# Varying an antibody Fv against ThiS

The target was thiamine biosynthesis protein ThiS from Verrucomicrobiales.

Target sequence: MITLTINGEQQKVVKELSLGSLLINLGLGEKPVVVELNRQALSPSEFEEKILNDGDELEIITIAAGG

Starting Fv (H: marks heavy-chain residues, L: light-chain residues and no prefix the target's, with each chain numbered sequentially): VH: QVQLVQSGAEVRKPGASVKVSCKASGDTSKLNADSWVRQAPGQGLEWMGSIYPVIDYIAYAQKFQGRVTITADESTSTAYMELSSLRSEDTAIYYCARLNIRDSSFDSWGKGTLVTVSS VL: DIQMTQSPSTLSASIGDRVTITCRASEGISDELAWYQQKPGKAPKLLIYKASSLQSGAPSRFSGSGSGTDFTLTISSLQPDDFATYYCQQSFDFPLTFGGGTKLEIK

Modelled complex:
């Protein structure tokens, strides 16, 4: 297990989880979202390839879609 | 501060197209959407669409779907809005505005471009 | 579509008055509401974002409140520069929509 900070709240997830898989687990897999990983904005093409590490800080912004 | 400079006023016949430009200068974050809002004479504000370059996403108001095309050229920091099949009710001031994605608000506006559609 | 209903549509007031303008969303929009000021011949200007946050450079006499469906813009002591039209706008869901506006006039 690794610990992430997502929108200011800590969560534990499995090792070697991709950002794309995290978004699916959060119910955001088909929604337009902006993701900052450690204060760096990522393009959607990076989501499946980006492997999350212990202590990663994520800011996930839904740009519209009923919250 | 971001400054938005729009192209000049346009006159068109019904059925024609118009393309308005919006050049951004100053401090530019990637967490903005280039947006277009119009205002008919004596009327309120109407959002037409936004392009979100950070995620390569475009949203259009359904009312304009099929007639509006929003594009951006990052090399010149310029956004464009093209409206086709013009009607007299499309006569309006067309504003470009910068949507701050984090704050969910239009924090910078161009001065507007008057588009007049008349026979 | 989320409809934004402003009231009143026109408001007459005197310099020094406390002014309140309301905005109601047709469904819950959390705090995803902004307020704009527009003077004749000028572009709108952002005053309040996220329902209650004052935009940098906006006068401190402006304040916003509300969450969900009911929102209020307050001017604590009306100044001559405040006679304008005010719009609310939601960013909760597409299409982004504005209220119909409130014209604030000299009494």
């Amino acid at each position: 297990m690794i610990t992430l900070t997502i929108n200011g709240e800590q969560q534990k997830v499995v090792k070697e989880l991709s950002l794309g898989s995290l978004l699916i687990n959060l119910g955001l897999g088909e929604k337009p979202v902006v993701v900052e990983l450690n204060r760096q904005a990522l393009s959607p093409s990076e989501f499946e390839e980006k492997i999350l590490n212990d202590g990663d800080e994520l800011e996930i912004i839904t740009i519209a879609a009923g919250g | 501060q971001v400054q938005l400079v729009q192209s000049g006023a346009e006159v068109r016949k019904p059925g024609a197209s118009v393309k308005v430009s919006c050049k951004a200068s100053g401090d530019t974050s990637k967490l903005n959407a280039d947006s277009w809002v119009r205002q008919a004479p004596g009327q309120g504000l109407e959002w037409m669409g936004s392009i979100y370059p950070v995620i390569d996403y475009i949203a259009y108001a359904q009312k304009f779907q099929g007639r509006v095309t929003i594009t951006a050229d990052e090399s010149t920091s310029t956004a464009y809005m093209e409206l086709s099949s013009l009607r007299s009710e499309d006569t309006a001031i067309y504003y470009c505005a910068r949507l701050n994605i984090r704050d969910s608000s239009f924090d910078s506006w161009g001065k507007g471009t008057l588009v007049t559609v008349s026979s | 579509d989320i409809q934004m209903t402003q009231s009143p549509s026109t408001l007459s007031a005197s310099i020094g008055d406390r002014v309140t303008i309301t905005c109601r969303a047709s469904e819950g929009i959390s705090d995803e509401l902004a307020w704009y000021q527009q003077k004749p011949g000028k572009a709108p200007k952002l005053l309040i974002y996220k329902a209650s946050s004052l935009q940098s450079g906006a006068p401190s006499r402006f304040s916003g409140s509300g969450s969900g469906t009911d929102f209020t813009l307050t001017i604590s002591s009306l100044q001559p520069d405040d006679f304008a039209t005010y719009y609310c706008q939601q960013s909760f869901d597409f299409p982004l929509t504005f209220g119909g506006g409130t014209k604030l006039e000299i009494k």

Every structure and binding effect here was predicted by computer, and none was measured.

## 1. H:Y57K + L:S91A

H:Tyr57 in CDR-H2 rested against Pro32, while L:Ser91 in CDR-L3 grazed Ile63. The variant was predicted to bind worse than the starting design, which remained the incumbent. No reliable binding geometry emerged. Lysine's charge may have suited the nonpolar proline poorly, though the alanine could also have contributed.

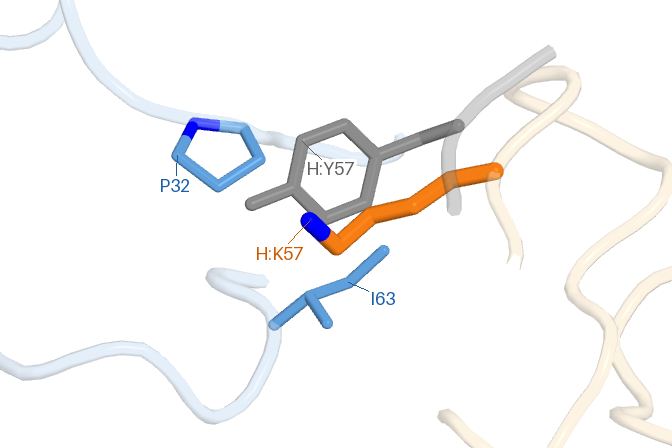
H:Y57K near Pro32 and Ile63, with the old side chain gray, the new one orange and target residues blue. Throughout, dashed lines are the polar contacts of just the one model drawn; the discussion ignores those that don't recur across predictions.

## 2. H:D103M + L:F92Y + L:D93S

H:Asp103 in CDR-H3 had no lasting target contact. In CDR-L3, L:Phe92 lay against Gly66 and Gly67, and L:Asp93 brushed Ala64, Ala65 and Gly66.

Predicted binding was essentially unchanged, so the incumbent stayed. L:Tyr92 touched Gly66 and made a backbone-to-backbone hydrogen bond with it, while the other two positions behaved as before.

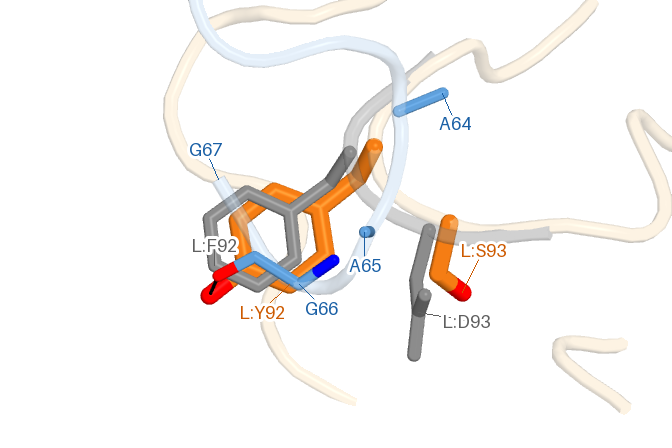
L:F92Y and L:D93S beside the target's Ala64 to Gly67.

## 3. H:L31F + H:I55G + H:Y57R

H:Leu31 in CDR-H1 touched Glu36. H:Ile55 in CDR-H2 nestled among Pro32, Val33, Val34, Pro44 and Ile63, and H:Tyr57 met Pro32.

The result was a large predicted loss, and the complex could not be modelled with confidence. Glycine removed a well-connected hydrophobic side chain and arginine put charge near Pro32. Either was a plausible cause, as was the bulkier phenylalanine.

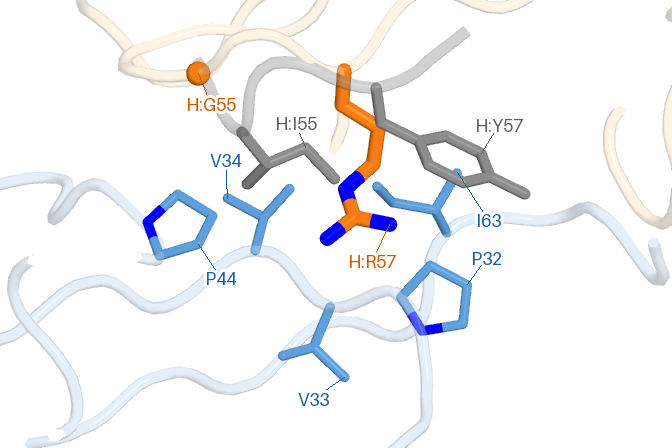
H:I55G and H:Y57R with Pro32, Val33, Val34, Pro44 and Ile63.

## 4. H:Y57M + L:D93S + L:L96F

H:Tyr57 contacted Pro32, L:Asp93 skimmed Ala64 through Gly66, and L:Leu96 in CDR-L3 had no regular partner. This variant was predicted to bind better and became the incumbent.

H:Met57 reached both Pro32 and Ile63, while H:Ile55 let go of Pro32 and Val33. L:Ser93 lightly touched Ala64, Gly66 and Gly67, and L:Phe96 just reached Ala64. Flexible, uncharged methionine plausibly suited the hydrophobic patch better than lysine or arginine had, but the gain belonged to all three changes together.

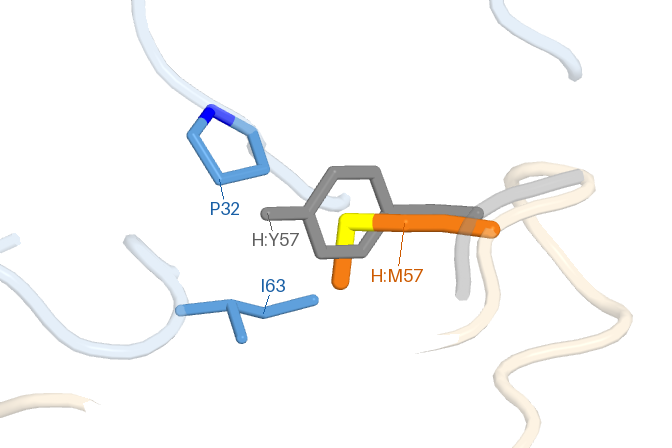
H:Y57M next to Pro32 and Ile63.

## 5. H:L31H + L:S93G

In the new incumbent, H:Leu31 leaned on Val34 and Glu36, and L:Ser93 sat at the fringe of Ala64, Gly66 and Gly67.

The predicted effect was negative, and the pair was dropped. With the binding arrangement uncertain, any explanation was tentative: polar histidine may have matched Val34 poorly, or glycine may have loosened CDR-L3.

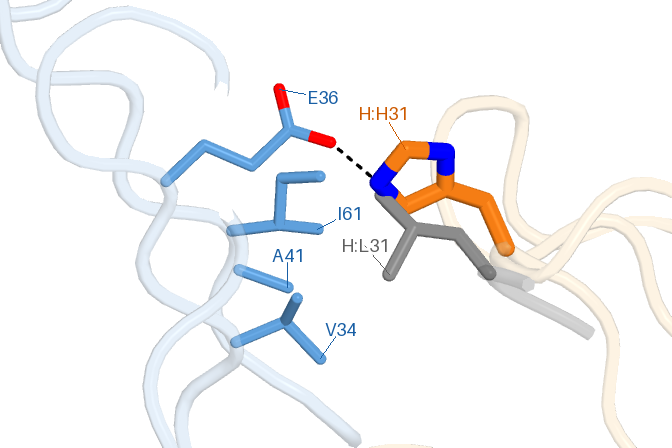
H:L31H amid Val34, Glu36, Ala41 and Ile61.

## 6. H:I101T + L:F94Y

H:Ile101 in CDR-H3 pressed against the strand residues Val34 and Ile61, while L:Phe94 in CDR-L3 covered Ile63 and Ala64.

The variant was predicted to bind far worse and yielded no dependable model of the complex. Both changes brought a hydroxyl to a nonpolar contact, where burial without a hydrogen-bond partner could have been costly.

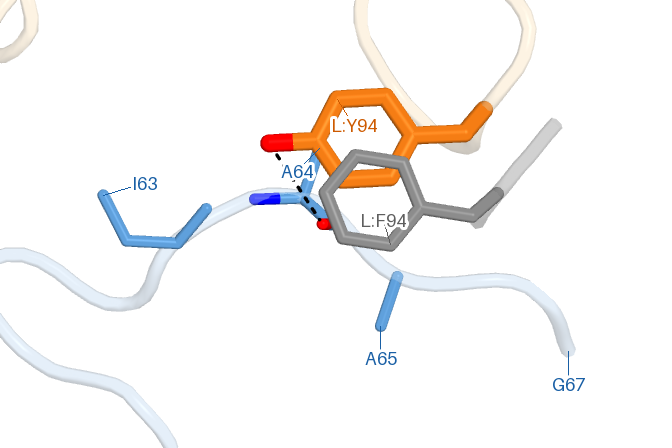
L:F94Y with Ile63, Ala64, Ala65 and Gly67.

## 7. H:V54L + L:F92Y

H:Val54 in CDR-H2 touched Val34. L:Phe92 lay on Gly66 and by now formed backbone hydrogen bonds with Ala65 and Gly66. A predicted gain made this variant the incumbent.

H:Leu54 contacted Ala41 instead of Val34, H:Ile55 lost Val34 and Ile63, and L:Tyr92 kept the phenylalanine's interactions. Leucine's longer reach may have helped, especially as the tyrosine had appeared in a neutral variant, but neither change was tested alone.

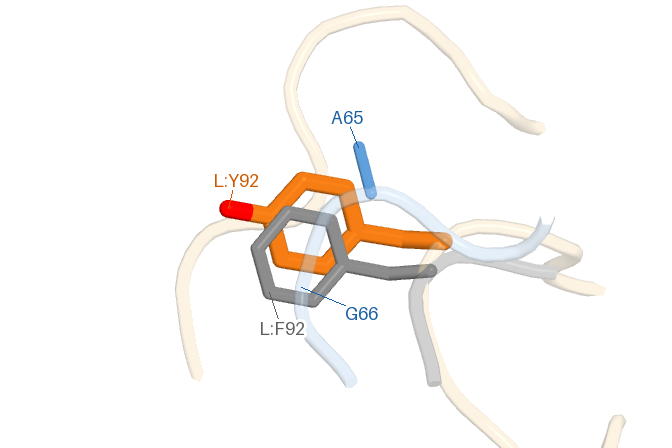
L:F92Y alongside Ala65 and Gly66.

## 8. H:N32H + H:Y52W

H:Asn32 in CDR-H1 made no consistent target contact, and H:Tyr52 in CDR-H2 sat against Ile63. The predicted effect was positive, and both changes were carried forward.

H:Trp52 stayed on Ile63, while H:His32 found no steady partner. Elsewhere, H:Ile55 regained Val34, L:Tyr92 settled against Ala65, and L:Phe94 lost Ile63. The broader indole ring may have covered the isoleucine better, although an indirect effect of the histidine remained possible.

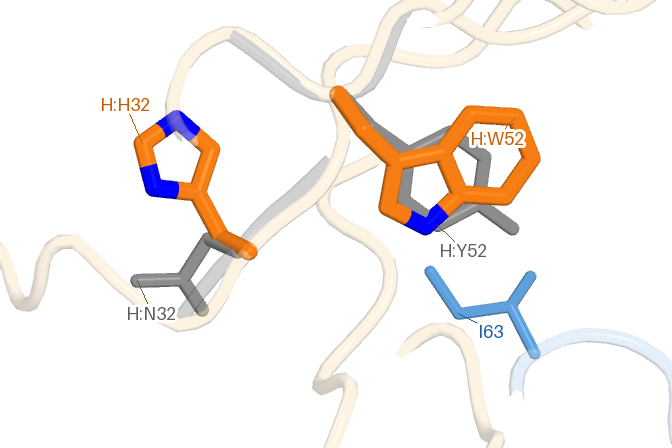
H:Y52W and H:N32H, shown with Ile63.

## 9. L:S91Y + L:F96W

L:Ser91 and L:Phe96 each made only glancing contact with Ala64. Predicted binding was much worse, and the incumbent stood.

Neither larger ring gained more than that light touch, and L:Phe94 lost a backbone hydrogen bond it had been making with Gly67. The extra bulk may have distorted CDR-L3 where it held the target's C-terminal tail.

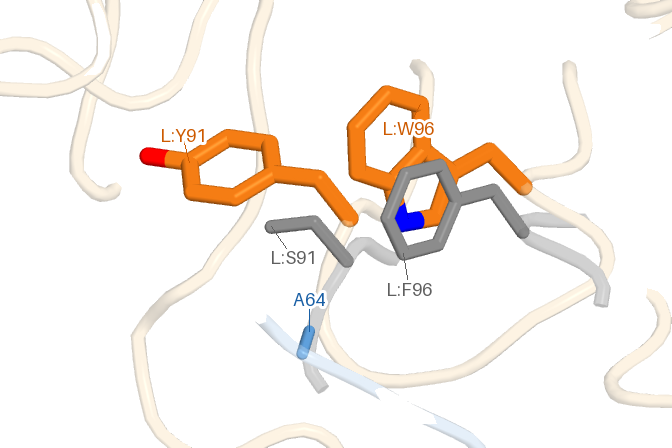
L:S91Y and L:F96W near Ala64.

## 10. H:I58T + H:D103M

Neither H:Ile58 in CDR-H2 nor H:Asp103 in CDR-H3 engaged the target consistently. The pair produced a predicted gain and joined the incumbent.

The new residues had no steady target contacts either, so contacts did not explain the improvement. H:D103M had also been part of the neutral second variant, leaving its own contribution unclear.

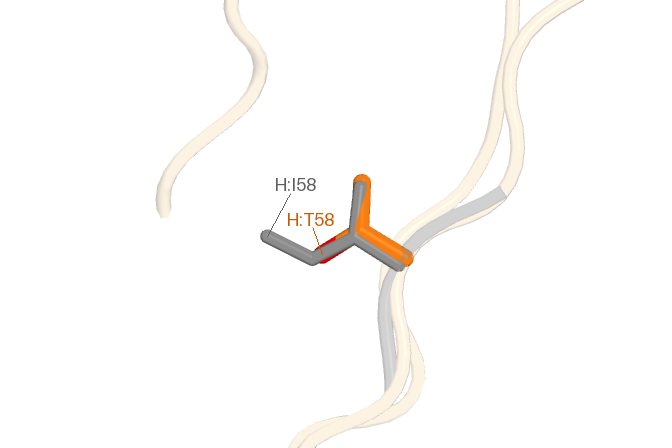
H:I58T, with no target residue close enough to draw.

## 11. H:I101V + L:Y92R + L:F96W

H:Ile101 bridged Val34, Ile61 and Ile63. L:Tyr92 lay along Ala65 and Gly66, hydrogen-bonding to both through its backbone, and L:Phe96 grazed Ala64. A large predicted loss left the incumbent in place.

H:Val101 kept Val34 and Ile61 but no longer reached Ile63, and L:Arg92 held only Ala65. L:Trp96 lost the touch on Ala64, and the bond from L:Phe94 to Gly67 disappeared. A thinner hydrophobic contact and a looser tail probably both mattered.

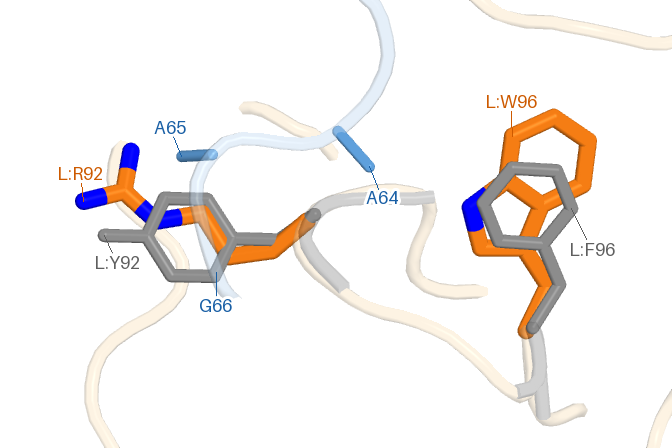
L:Y92R and L:F96W with Ala64, Ala65 and Gly66.

## 12. H:L31N + H:I101E

H:Leu31 contacted Val34 and Glu36, and H:Ile101 contacted Val34, Ile61 and Ile63. The predicted effect was strongly negative, and the Fv could not be placed reliably.

Both changes put polar groups against a largely hydrophobic surface. The glutamate may also have been repelled by the target's Glu36 and Glu59.

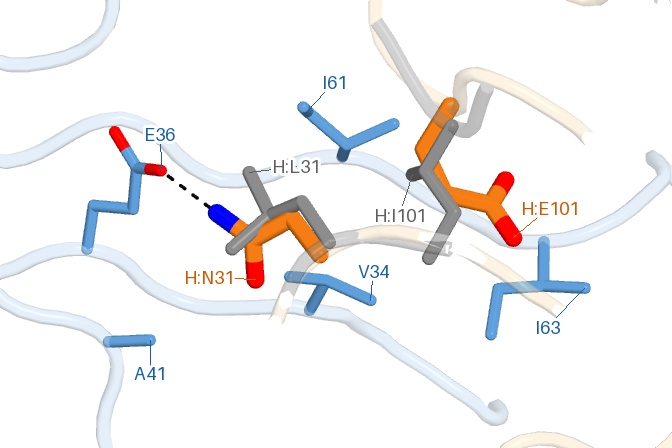
H:L31N and H:I101E with Val34, Glu36, Ala41, Ile61 and Ile63.

## 13. H:K30L + H:L31G + H:I55T

H:Lys30 in CDR-H1 brushed Ala41, H:Leu31 met Val34 and Glu36, and H:Ile55 rested on the helix residue Pro44.

This variant was predicted to bind far worse, with no trustworthy geometry to inspect. Removing the leucine side chain and making H:55 smaller and more polar likely cost hydrophobic contact, though the three effects could not be separated.

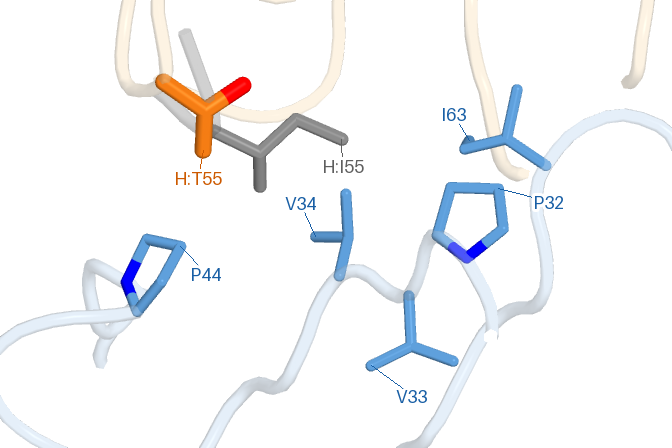
H:I55T, overlaid on the earlier design's pose, with Pro32, Val33, Val34, Pro44 and Ile63.

## 14. H:I55W + L:F94L

H:Ile55 touched Pro44, while L:Phe94 lay against Ala64 and hydrogen-bonded to the Gly67 backbone. The outcome was a large predicted loss, and the binding mode was unresolved.

Tryptophan may have been too bulky for a site that seemed to fit isoleucine closely. Leucine, for its part, lacked the flat ring that may have supported the tail.

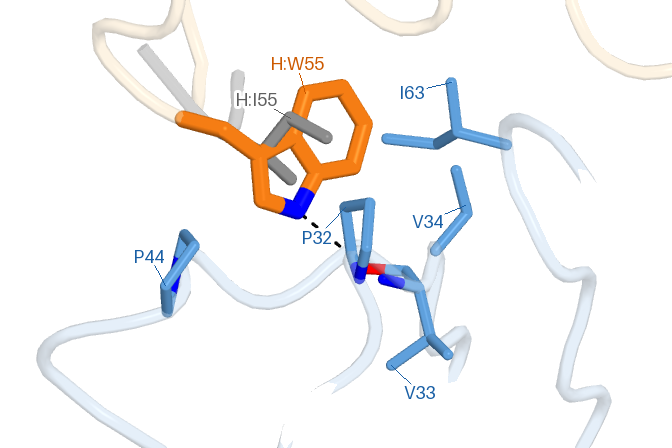
H:I55W among Pro32, Val33, Val34, Pro44 and Ile63.

## 15. L:Y92T + L:S93T

L:Tyr92 held Ala65 and Gly66 through close contact and backbone hydrogen bonds, and L:Ser93 lay against Gly66. The variant was predicted to bind worse and was set aside.

L:Thr92 retained only the bond to Ala65, and L:Thr93 merely skimmed that residue. L:Phe96 moved closer to Ala64, but H:Ile101 lost Val34 and L:Phe94 lost its Gly67 bond. As with arginine at L:92, the tail may have missed an aromatic surface to lie on.

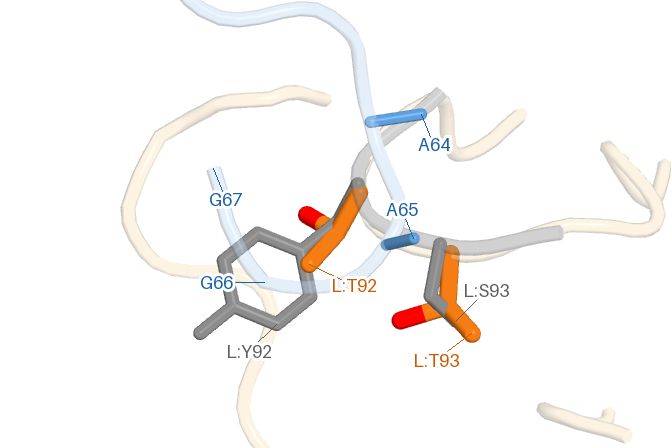
L:Y92T and L:S93T beside Ala64 to Gly67.

## What the target wants from a binder

The best design was variant 10, predicted to bind far better than the start and with a confidently modelled interface. It carried H:N32H + H:Y52W + H:V54L + H:Y57M + H:I58T + H:D103M + L:F92Y + L:D93S + L:L96F.

Final sequence: VH: QVQLVQSGAEVRKPGASVKVSCKASGDTSKLHADSWVRQAPGQGLEWMGSIWPLIDMTAYAQKFQGRVTITADESTSTAYMELSSLRSEDTAIYYCARLNIRMSSFDSWGKGTLVTVSS VL: DIQMTQSPSTLSASIGDRVTITCRASEGISDELAWYQQKPGKAPKLLIYKASSLQSGAPSRFSGSGSGTDFTLTISSLQPDDFATYYCQQSYSFPFTFGGGTKLEIK

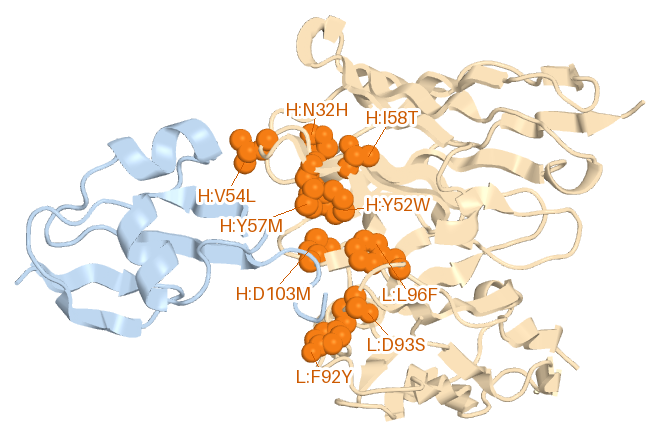
The final complex, with the target pale blue, the binder pale orange and side chains that differ from the start as orange spheres.

The predictions favored hydrophobic cover for the target's strands and nearby residues. H:Leu31 and H:Ile101 met Val34, with H:Ile101 also spanning Ile61 and Ile63. H:Trp52 covered Ile63, H:Met57 linked it to Pro32, and H:Leu54 and H:Ile55 took Ala41 and Pro44. Positive charge had a place at H:Arg102, which was never varied and formed salt bridges with Glu36 and Glu59.

For the tail from Ala64 to Gly67, the predictions favored backbone hydrogen bonds from aromatic L:Tyr92 and L:Phe94, with a small serine between them.

They disfavored variants that replaced H:Leu31, H:Ile55, H:Ile101 or L:Phe94, put positive charge at H:57, removed the ring at L:92, or brought tyrosine to L:91 or tryptophan to L:96. Since changes always came in groups, these preferences were inferred from combinations rather than established residue by residue.